Mutating a nanobody against a Lactobacillus FeS cluster biogenesis protein

The target was the FeS cluster biogenesis domain-containing protein from Lactobacillus: MSNSESVKMNVKAGAADKIKKSVKDGQVVLLSLNDGSNKYSNIAGSCAAGTRFQFVVLDQQDPDFSLRVENNAGLDLYTSPAEMQYLGNDLVVDEKNAAISLADDSGVIDAAMTVSENN

The starting nanobody, numbered sequentially along its chain, was: QWQLVESGGGLVQAGGSLRLSCTASGFIVSEILMGWYRQTAGNEREWVALITPGGLLLYADSVKGRFTISRDNAKNTVYLQMNSLKPEDTAVYYCTAYRKTESVRGVTEYWGQGTPVTVSS

A model of the two together, with the target as the first chain:
Amino acid sequence: MSNSESVKMNVKAGAADKIKKSVKDGQVVLLSLNDGSNKYSNIAGSCAAGTRFQFVVLDQQDPDFSLRVENNAGLDLYTSPAEMQYLGNDLVVDEKNAAISLADDSGVIDAAMTVSENN
Amino acid sequence: QWQLVESGGGLVQAGGSLRLSCTASGFIVSEILMGWYRQTAGNEREWVALITPGGLLLYADSVKGRFTISRDNAKNTVYLQMNSLKPEDTAVYYCTAYRKTESVRGVTEYWGQGTPVTVSS
């Protein structure tokens, strides 16, 4: 029997509230690298010392980001294979010091994610 | 130097099965994010399946329940078992490996030469 699973993310309530303020009905959300590697990256303001991520809010799904991310916040959330190389197990998104953080089972990946509205 | 060699493609009737193989050299398959993409004529490549170093198996919705990705670490090989094939699965299938970048420029993707699969109705 294969161990087919989905990518899962636990979005804590404070983070969920903050993210949803930017998300309208019918919009999709991407978990995307913010490191200059893709068209959504905001290179200005990126920290070169670490891996950076963002949530990108779109009116339509981007077919390049077709890997569904199951979550408890009701987000229509997707990512791509490129992001998966930096993500471990047990993804948690939390709000800390008014910033959105992303962590996995090895610790904090990005302590200050942004939510970006692109089309 | 990292190399990926696919094999196992061919012609098959709808409902049939094929197993694709991807033998890697230059790295250990269990340490690297690996996967399969496919490309139909006139379209962009699309992701099909991934296997993570930790053993998580991920599939595109269009192939869930029909395709299984696996690896054999002793042979340094990744497989794609394709069952219940449909004509829309006709494509060139590519094995991929993702090498982490040392910069903010993203990831280096390694691709095999591709193995064509044709599913007749």
């Amino acid at each position: 029997m294969s161990n087919s699973e989905s990518v899962k993310m636990n979005v804590k309530a404070g983070a969920a509230d903050k993210i949803k303020k930017s998300v309208k009905d019918g919009q999709v959300v991407l978990l995307s690298l913010n490191d200059g590697s893709n068209k959504y990256s905001n290179i200005a303001g990126s920290c070169a010392a670490g891996t950076r991520f963002q949530f990108v809010v779109l009116d339509q799904q981007d077919p390049d980001f077709s890997l569904r991310v199951e979550n408890n916040a009701g987000l229509d959330l997707y990512t791509s294979p490129a992001e998966m190389q930096y993500l471990g197990n047990d993804l948690v998104v939390d709000e800390k010091n008014a910033a959105i953080s992303l962590a996995d089972d090895s610790g904090v990946i990005d302590a200050a994610m942004t939510v970006s509205e692109n089309n | 130097q990292w190399q990926l060699v696919e094999s196992g493609g061919g012609l098959v009737q709808a409902g049939g099965s094929l197993r694709l193989s991807c033998t890697a050299s230059g790295f250990i398959v269990s340490e690297i994010l690996m996967g399969w993409y496919r490309q139909t004529a006139g379209n962009e490549r699309e992701w099909v399946a991934l296997i993570t170093p930790g053993g998580l198996l991920l599939y595109a919705d269009s192939v869930k329940g029909r395709f299984t990705i696996s690896r054999d670490n002793a042979k340094n090989t990744v497989y794609l078992q394709m069952n219940s094939l449909k004509p829309e699965d006709t494509a060139v299938y590519y094995c991929t490996a993702y090498r982490k970048t040392e910069s903010v420029r993203g990831v280096t993707e390694y691709w095999g030469q591709g193995t064509p699969v044709t599913v007749s109705s």

Every structure and binding outcome described here was computed rather than measured.

The first variant combined p.Leu58Ile in the binder's CDR2 with p.Lys100Pro in CDR3, and it was predicted to bind worse than the start. Proline removed a charge and restricted the backbone, but neither design could be placed reliably on the target, so no contact explained the result.

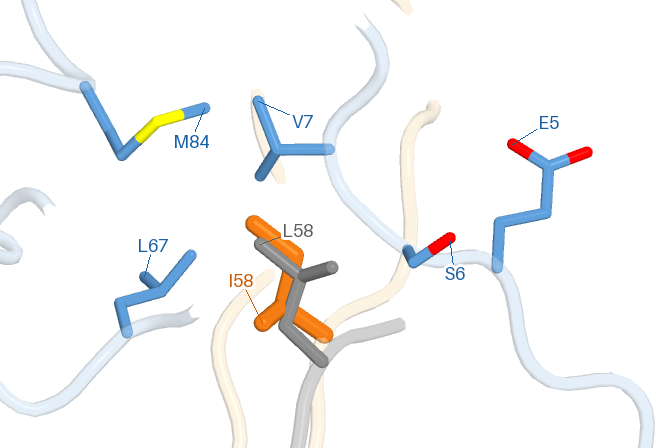
The p.Leu58Ile site, with the old side chain gray, the new one orange, and target residues including Val7, Leu67 and Met84 blue. Each close-up shows one of several predicted models, with close polar atoms joined by dashes; the text goes by what most predictions agree on, which may be fewer bonds.

With p.Leu56Tyr in CDR2, predicted binding was weaker than for the starting design. The larger, aromatic side chain left the binding position just as uncertain, and the cause was unclear.

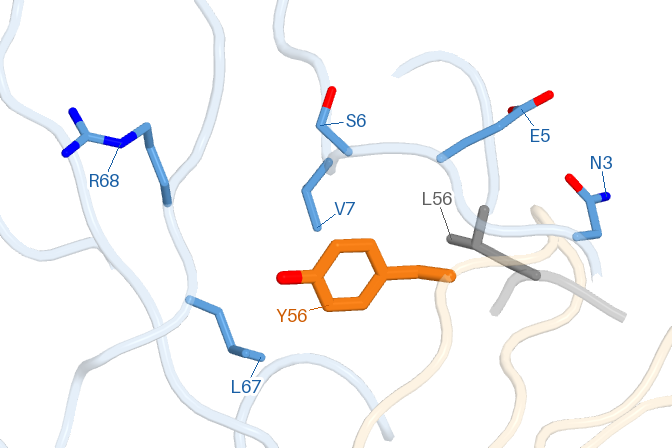
Mutation p.Leu56Tyr with target Glu5, Ser6, Val7 and Leu67.

The CDR2 pair p.Leu50Thr and p.Leu58Phe came out behind in the prediction. One leucine became smaller and polar, the other aromatic, but there was no dependable pose in which to judge either. The starting design remained the current lead.

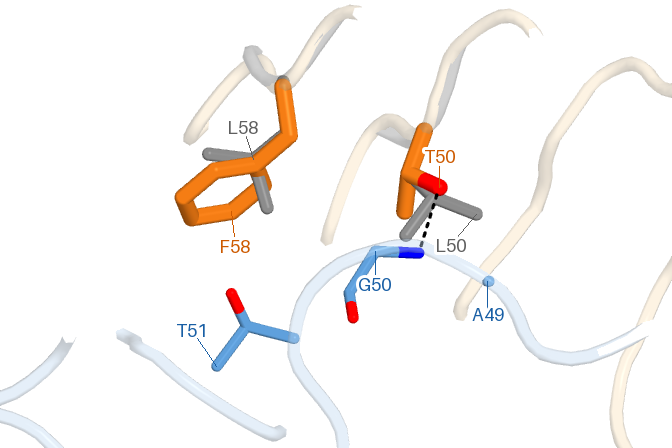
Mutations p.Leu50Thr and p.Leu58Phe with target Ala49, Gly50 and Thr51, the old binder overlaid on the new pose.

In CDR3, p.Val107Ser was expected to enhance affinity, and it became the current lead. A credible pose emerged, with Ser107 hydrogen bonded to target Gln85. Serine's hydroxyl can pair with a glutamine amide as valine's side chain cannot, which may have helped settle the binder.

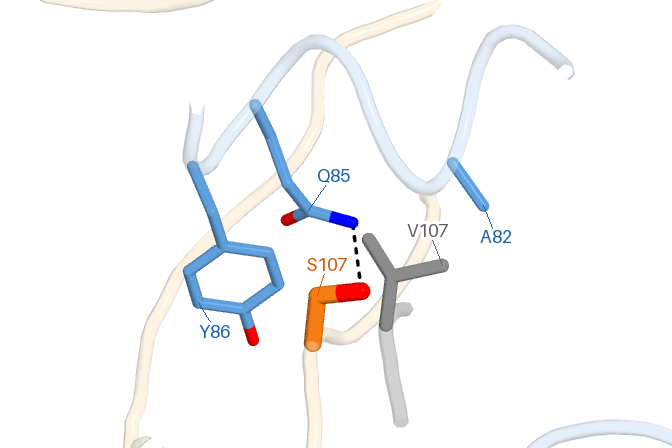
Mutation p.Val107Ser with target Ala82, Gln85 and Tyr86.

When p.Leu50Glu and p.Leu57Val were added in CDR2, predicted affinity fell sharply. Leu50 had rested against target Pro81 and Leu57 had grazed target Ser4 and Glu5, but now the pose was uncertain. A charge against the nonpolar proline ring was a plausible cause, although the two mutations were not separated.

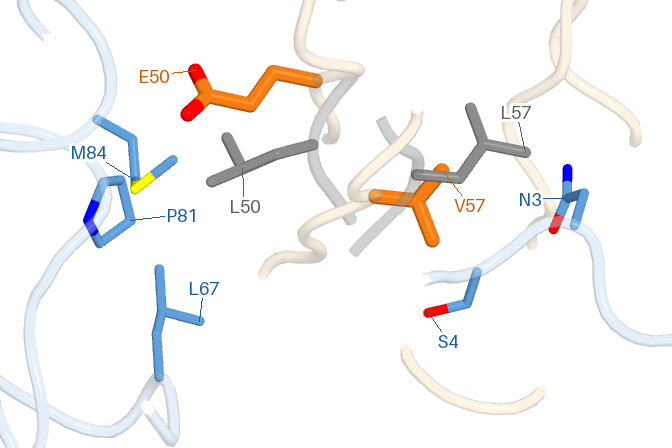
Mutations p.Leu50Glu and p.Leu57Val with target Ser4, Leu67, Pro81 and Met84.

The CDR2 mutation p.Leu57Ile was predicted to bind worse than the current lead. It only moved a side-chain branch closer to the backbone, yet the binder lost its reliable placement. Leucine's faint contacts with target Ser4 and Glu5 did little to explain this.

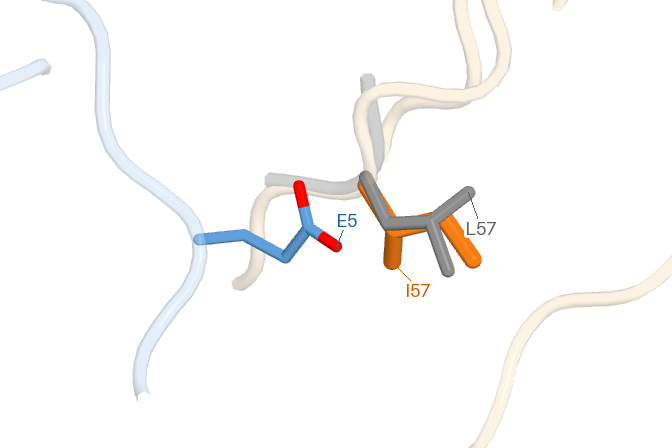
Mutation p.Leu57Ile with target Glu5.

Next door, p.Leu56Arg came out ahead in the prediction and was carried forward. Leucine had only brushed target Ser6, Val7 and Met84. Arginine lay against target Glu5, formed a salt bridge with it and hydrogen bonded to target Asn89, suggesting that a long, positive side chain suited these polar loops. Elsewhere, binder Tyr98 gained contact with target Ala82, while binder Leu58 left target Leu67.

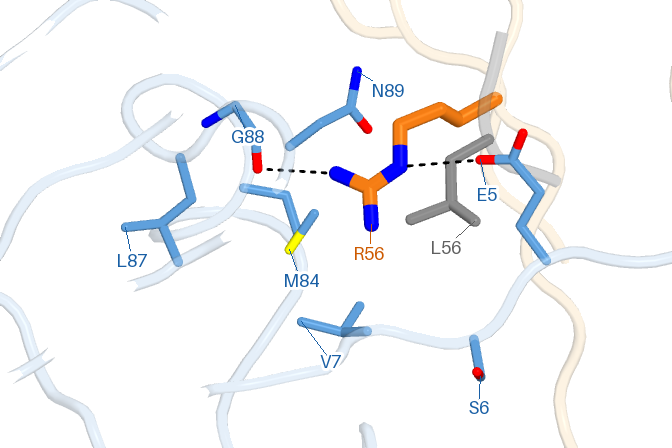
Mutation p.Leu56Arg with target Glu5, Met84, Gly88 and Asn89.

Predicted binding was stronger with p.Leu57Asp in CDR2 and p.Val104Asn in CDR3, and both joined the current lead. Leu57's backbone hydrogen bond with target Glu5 gave way to light contacts with target Ser2, Asn3 and Glu5. Val104 had lain along target Gly45 to Ala48, whereas Asn104 had no steady partner. Binder Glu44 did gain packing against target Pro63, but contacts at the mutated sites did not explain the improvement.

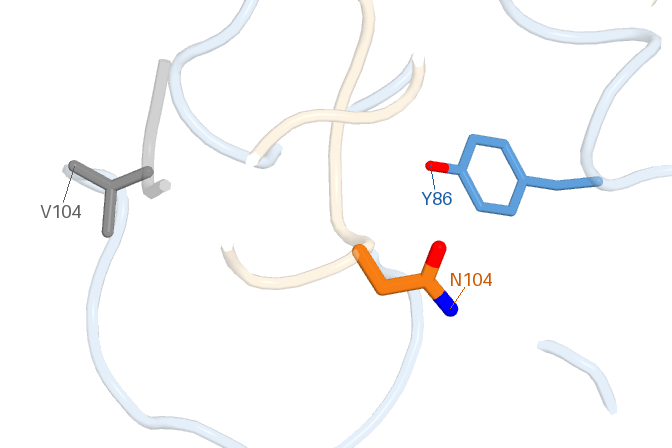
Mutation p.Val104Asn with target Tyr86, the old binder overlaid on the new pose.

The CDR3 reversion p.Ser107Val was expected to reduce affinity, so serine stayed. Valine traded the hydrogen bond to target Gln85 for packing against target Ala82, Gln85 and Tyr86. Binder Leu58 also lost target Glu5, and binder Tyr98 lost target Gln85. Both directions of the swap thus favored serine, perhaps for its small size as well as its hydroxyl.

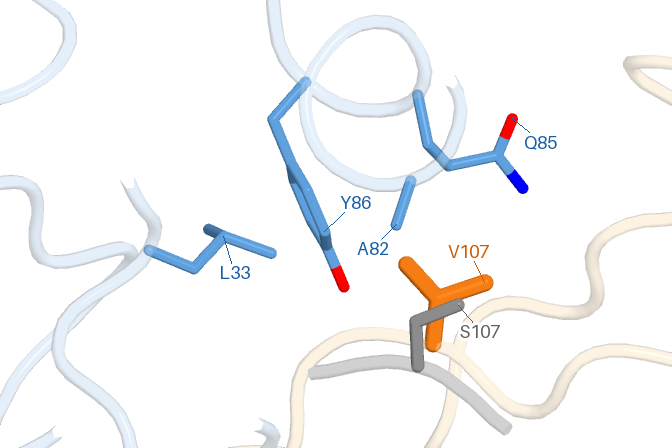
Mutation p.Ser107Val with target Ala82, Gln85 and Tyr86.

Together, p.Arg105Gly and p.Gly106Arg moved an arginine one step along CDR3, and predicted affinity fell. Both original residues had skimmed target Asp35, with Gly106 also near target Ser37. Now the Gly105 backbone hydrogen bonded to target Tyr86, and Arg106 to the backbone of target Asp35, while binder Glu44 lost target Pro63. New hydrogen bonds did not guarantee a better prediction.

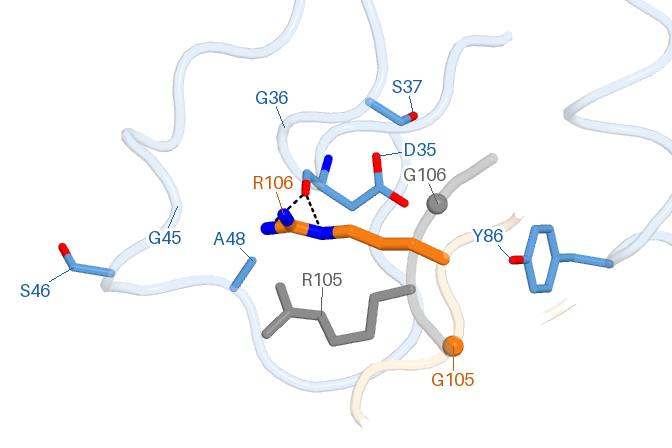
Mutations p.Arg105Gly and p.Gly106Arg with target Asp35, Ser37 and Tyr86.

In CDR1, p.Leu33Tyr was predicted to bind far worse. Tyrosine met target Met84 and Gln85, as leucine had, but the pose shifted. Binder Tyr98 lost target Ala82 and Gln85, and binder Glu44 lost target Pro63. The ring was probably too bulky for the space beside this target helix.

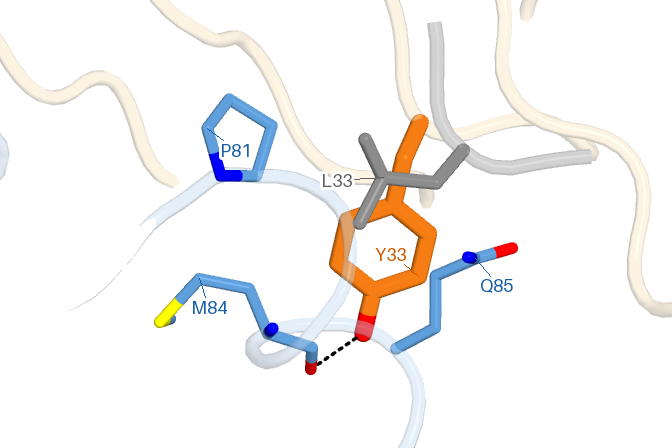
Mutation p.Leu33Tyr with target Pro81, Met84 and Gln85.

With p.Asp57Ile in CDR2 and p.Arg105Gly in CDR3, predicted affinity rose, and this variant became the current lead. Ile57 kept only a light touch on target Glu5, and Gly105 lost arginine's faint contact with target Asp35. Binder Thr101 now lay against that aspartate and hydrogen bonded to it, while binder Ser107 lost its bond to target Gln85. Glycine's flexibility may have let CDR3 resettle, but neither mutation could take sole credit. Both Ile57 and Gly105 had appeared in losing variants, so context seemed to matter.

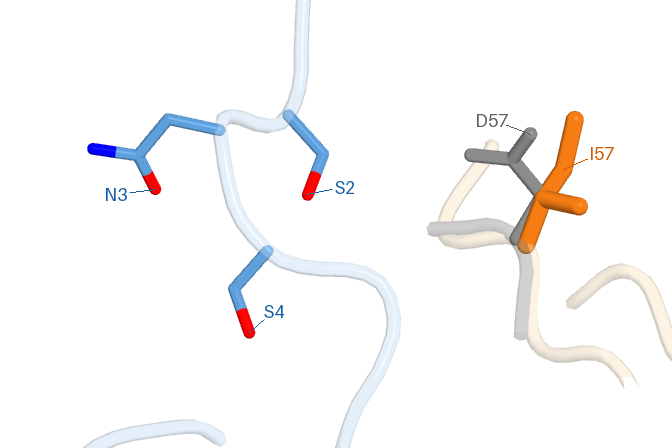
Mutation p.Asp57Ile with target Ser2, Asn3 and Ser4.

The CDR3 mutation p.Tyr98Phe came out far behind in the prediction. The ring still met target Pro81, Ala82 and Gln85, but the binder moved. Its Asn104 reached target Gly45, while its Tyr37 lost target Pro81, its Asp61 lost a salt bridge to target Arg68, and its Thr101 lost the bond to target Asp35. The missing hydroxyl apparently mattered, although the ring's contacts did not show why.

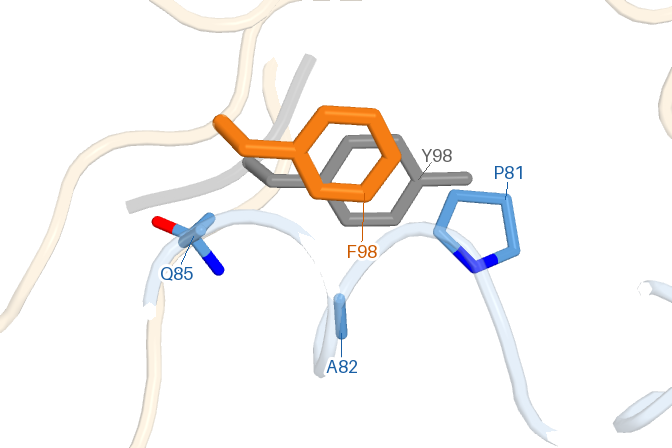
Mutation p.Tyr98Phe with target Pro81, Ala82 and Gln85.

Combining p.Arg99Ser and p.Gly106Arg in CDR3 made predicted binding much weaker. Position 99 grazed target Gln85 before and after, and position 106, previously without a steady partner, met target Gly36. The shifted pose added hydrogen bonds from binder Ile57 and Ser107 and packing from binder Tyr59. However, binder Lys100 lost its packing and backbone hydrogen bond with target Gln85, and binder Thr101 its bond to target Asp35. Those losses probably outweighed the gains.

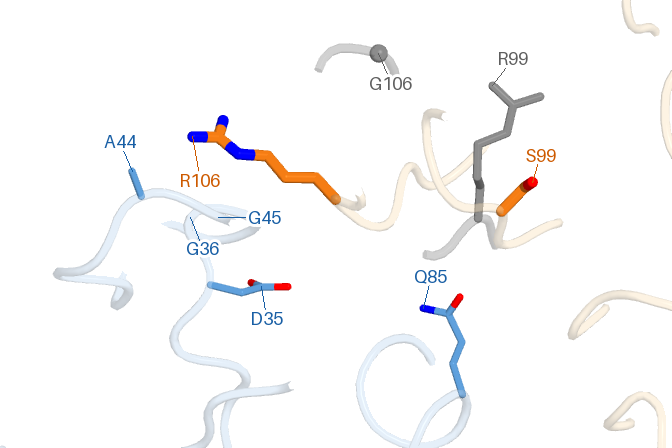
Mutations p.Arg99Ser and p.Gly106Arg with target Asp35, Gly36 and Gln85, the old binder overlaid on the new pose.

In CDR2, p.Leu50Phe was expected to reduce affinity greatly. Leucine had nestled against target Pro81 and Met84, whereas phenylalanine left no trustworthy pose. Alongside the threonine and glutamate variants, which each carried a second mutation, this suggested a need for both nonpolar character and moderate size.

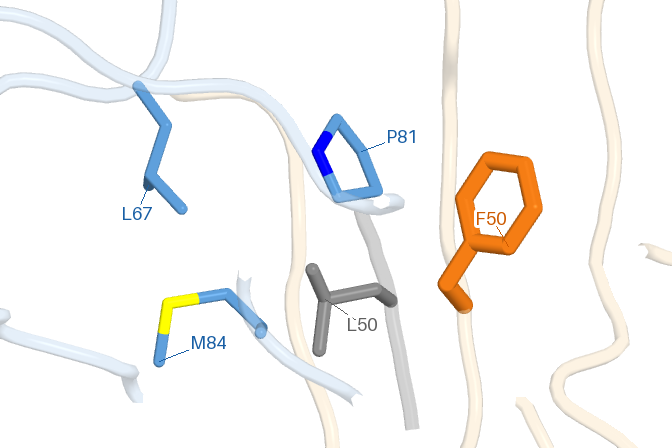
Mutation p.Leu50Phe with target Leu67, Pro81 and Met84.

A variant with p.Glu31Lys in CDR1 and p.Lys100Arg in CDR3 was predicted to bind much worse. Position 31 had no steady target contact in either form. Arg100 kept lysine's packing against target Tyr86 but lost its hold on target Gln85. As the pose moved, binder Arg56 gained target Met84, but binder Tyr37 and Thr101 parted from target Pro81 and Asp35, respectively. Keeping the charge at position 100 may not have preserved the fit, though the charge reversal at 31 could also have contributed.

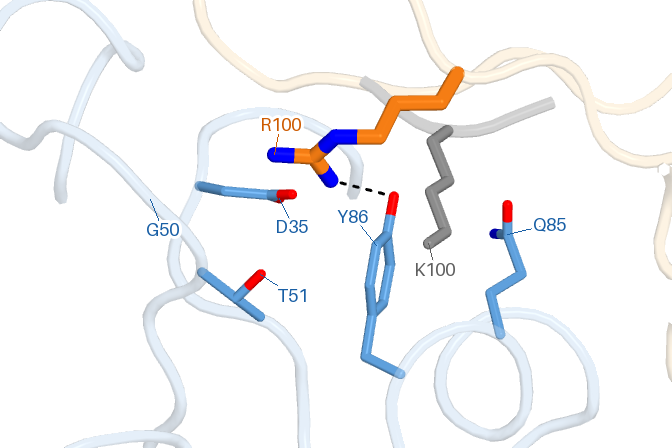
Mutation p.Lys100Arg with target Asp35, Gln85 and Tyr86.

With p.Ile57Asn in CDR2 and p.Arg99Asp in CDR3, predicted affinity fell steeply. Asn57 turned a light contact with target Glu5 into a hydrogen bond between backbones, and Asp99 brushed target Gln85 as arginine had. In the altered pose, binder Tyr59 gained target Ser4, but binder Thr101 lost target Asp35 and its backbone bond to target Tyr86. Both variants replacing Arg99 disturbed Thr101, hinting that arginine supported the loop, though neither tested it alone.

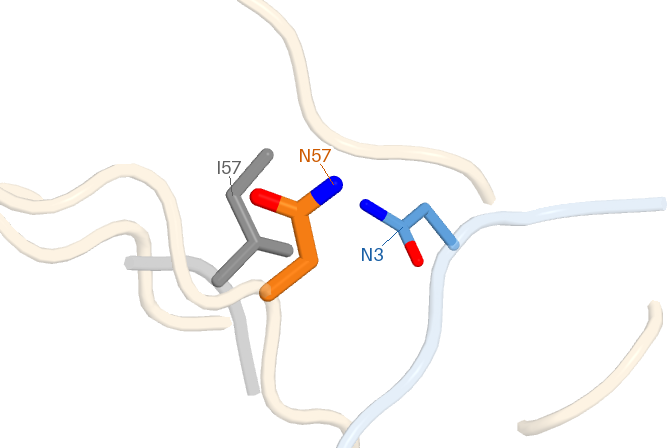
Mutation p.Ile57Asn with target Asn3.

The best design overall carried p.Leu56Arg, p.Leu57Ile, p.Val104Asn, p.Arg105Gly and p.Val107Ser. It was predicted to bind far better than the start, with moderate confidence in its interface. Its sequence was: QWQLVESGGGLVQAGGSLRLSCTASGFIVSEILMGWYRQTAGNEREWVALITPGGRILYADSVKGRFTISRDNAKNTVYLQMNSLKPEDTAVYYCTAYRKTESNGGSTEYWGQGTPVTVSS

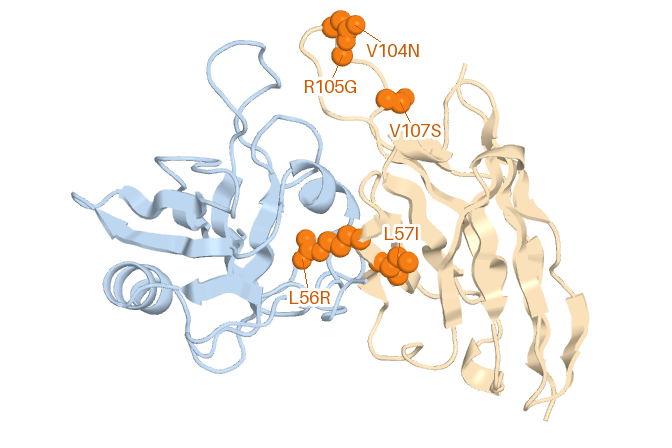
The final complex, with the target pale blue, the binder pale orange and side chains that differ from the start as orange spheres.

The predictions favored a close fit around the target's helical Pro81, Ala82, Met84, Gln85 and Tyr86. That meant leucine-sized nonpolar side chains at binder positions 33 and 50, tyrosine at 98, and framework Tyr37 and Trp47 against the proline. Binder Lys100 held target Gln85 and Tyr86, while the small, polar Thr101 hydrogen bonded to target Asp35 and Tyr86.

Around this core, binder Leu58 covered target Glu5 to Val7, Leu67 and Met84, and binder Glu44 met target Pro63. Binder Arg45 and Asp61 formed salt bridges with target Asp64 and Arg68, respectively. The predictions also preferred serine at binder position 107 and arginine at 56, which in the final model hydrogen bonded to the backbone of target Gly88. They disfavored aromatic bulk at 33 or 50, removal of the Tyr98 hydroxyl, and mutations that gained peripheral contacts while loosening the hold of Lys100 or Thr101.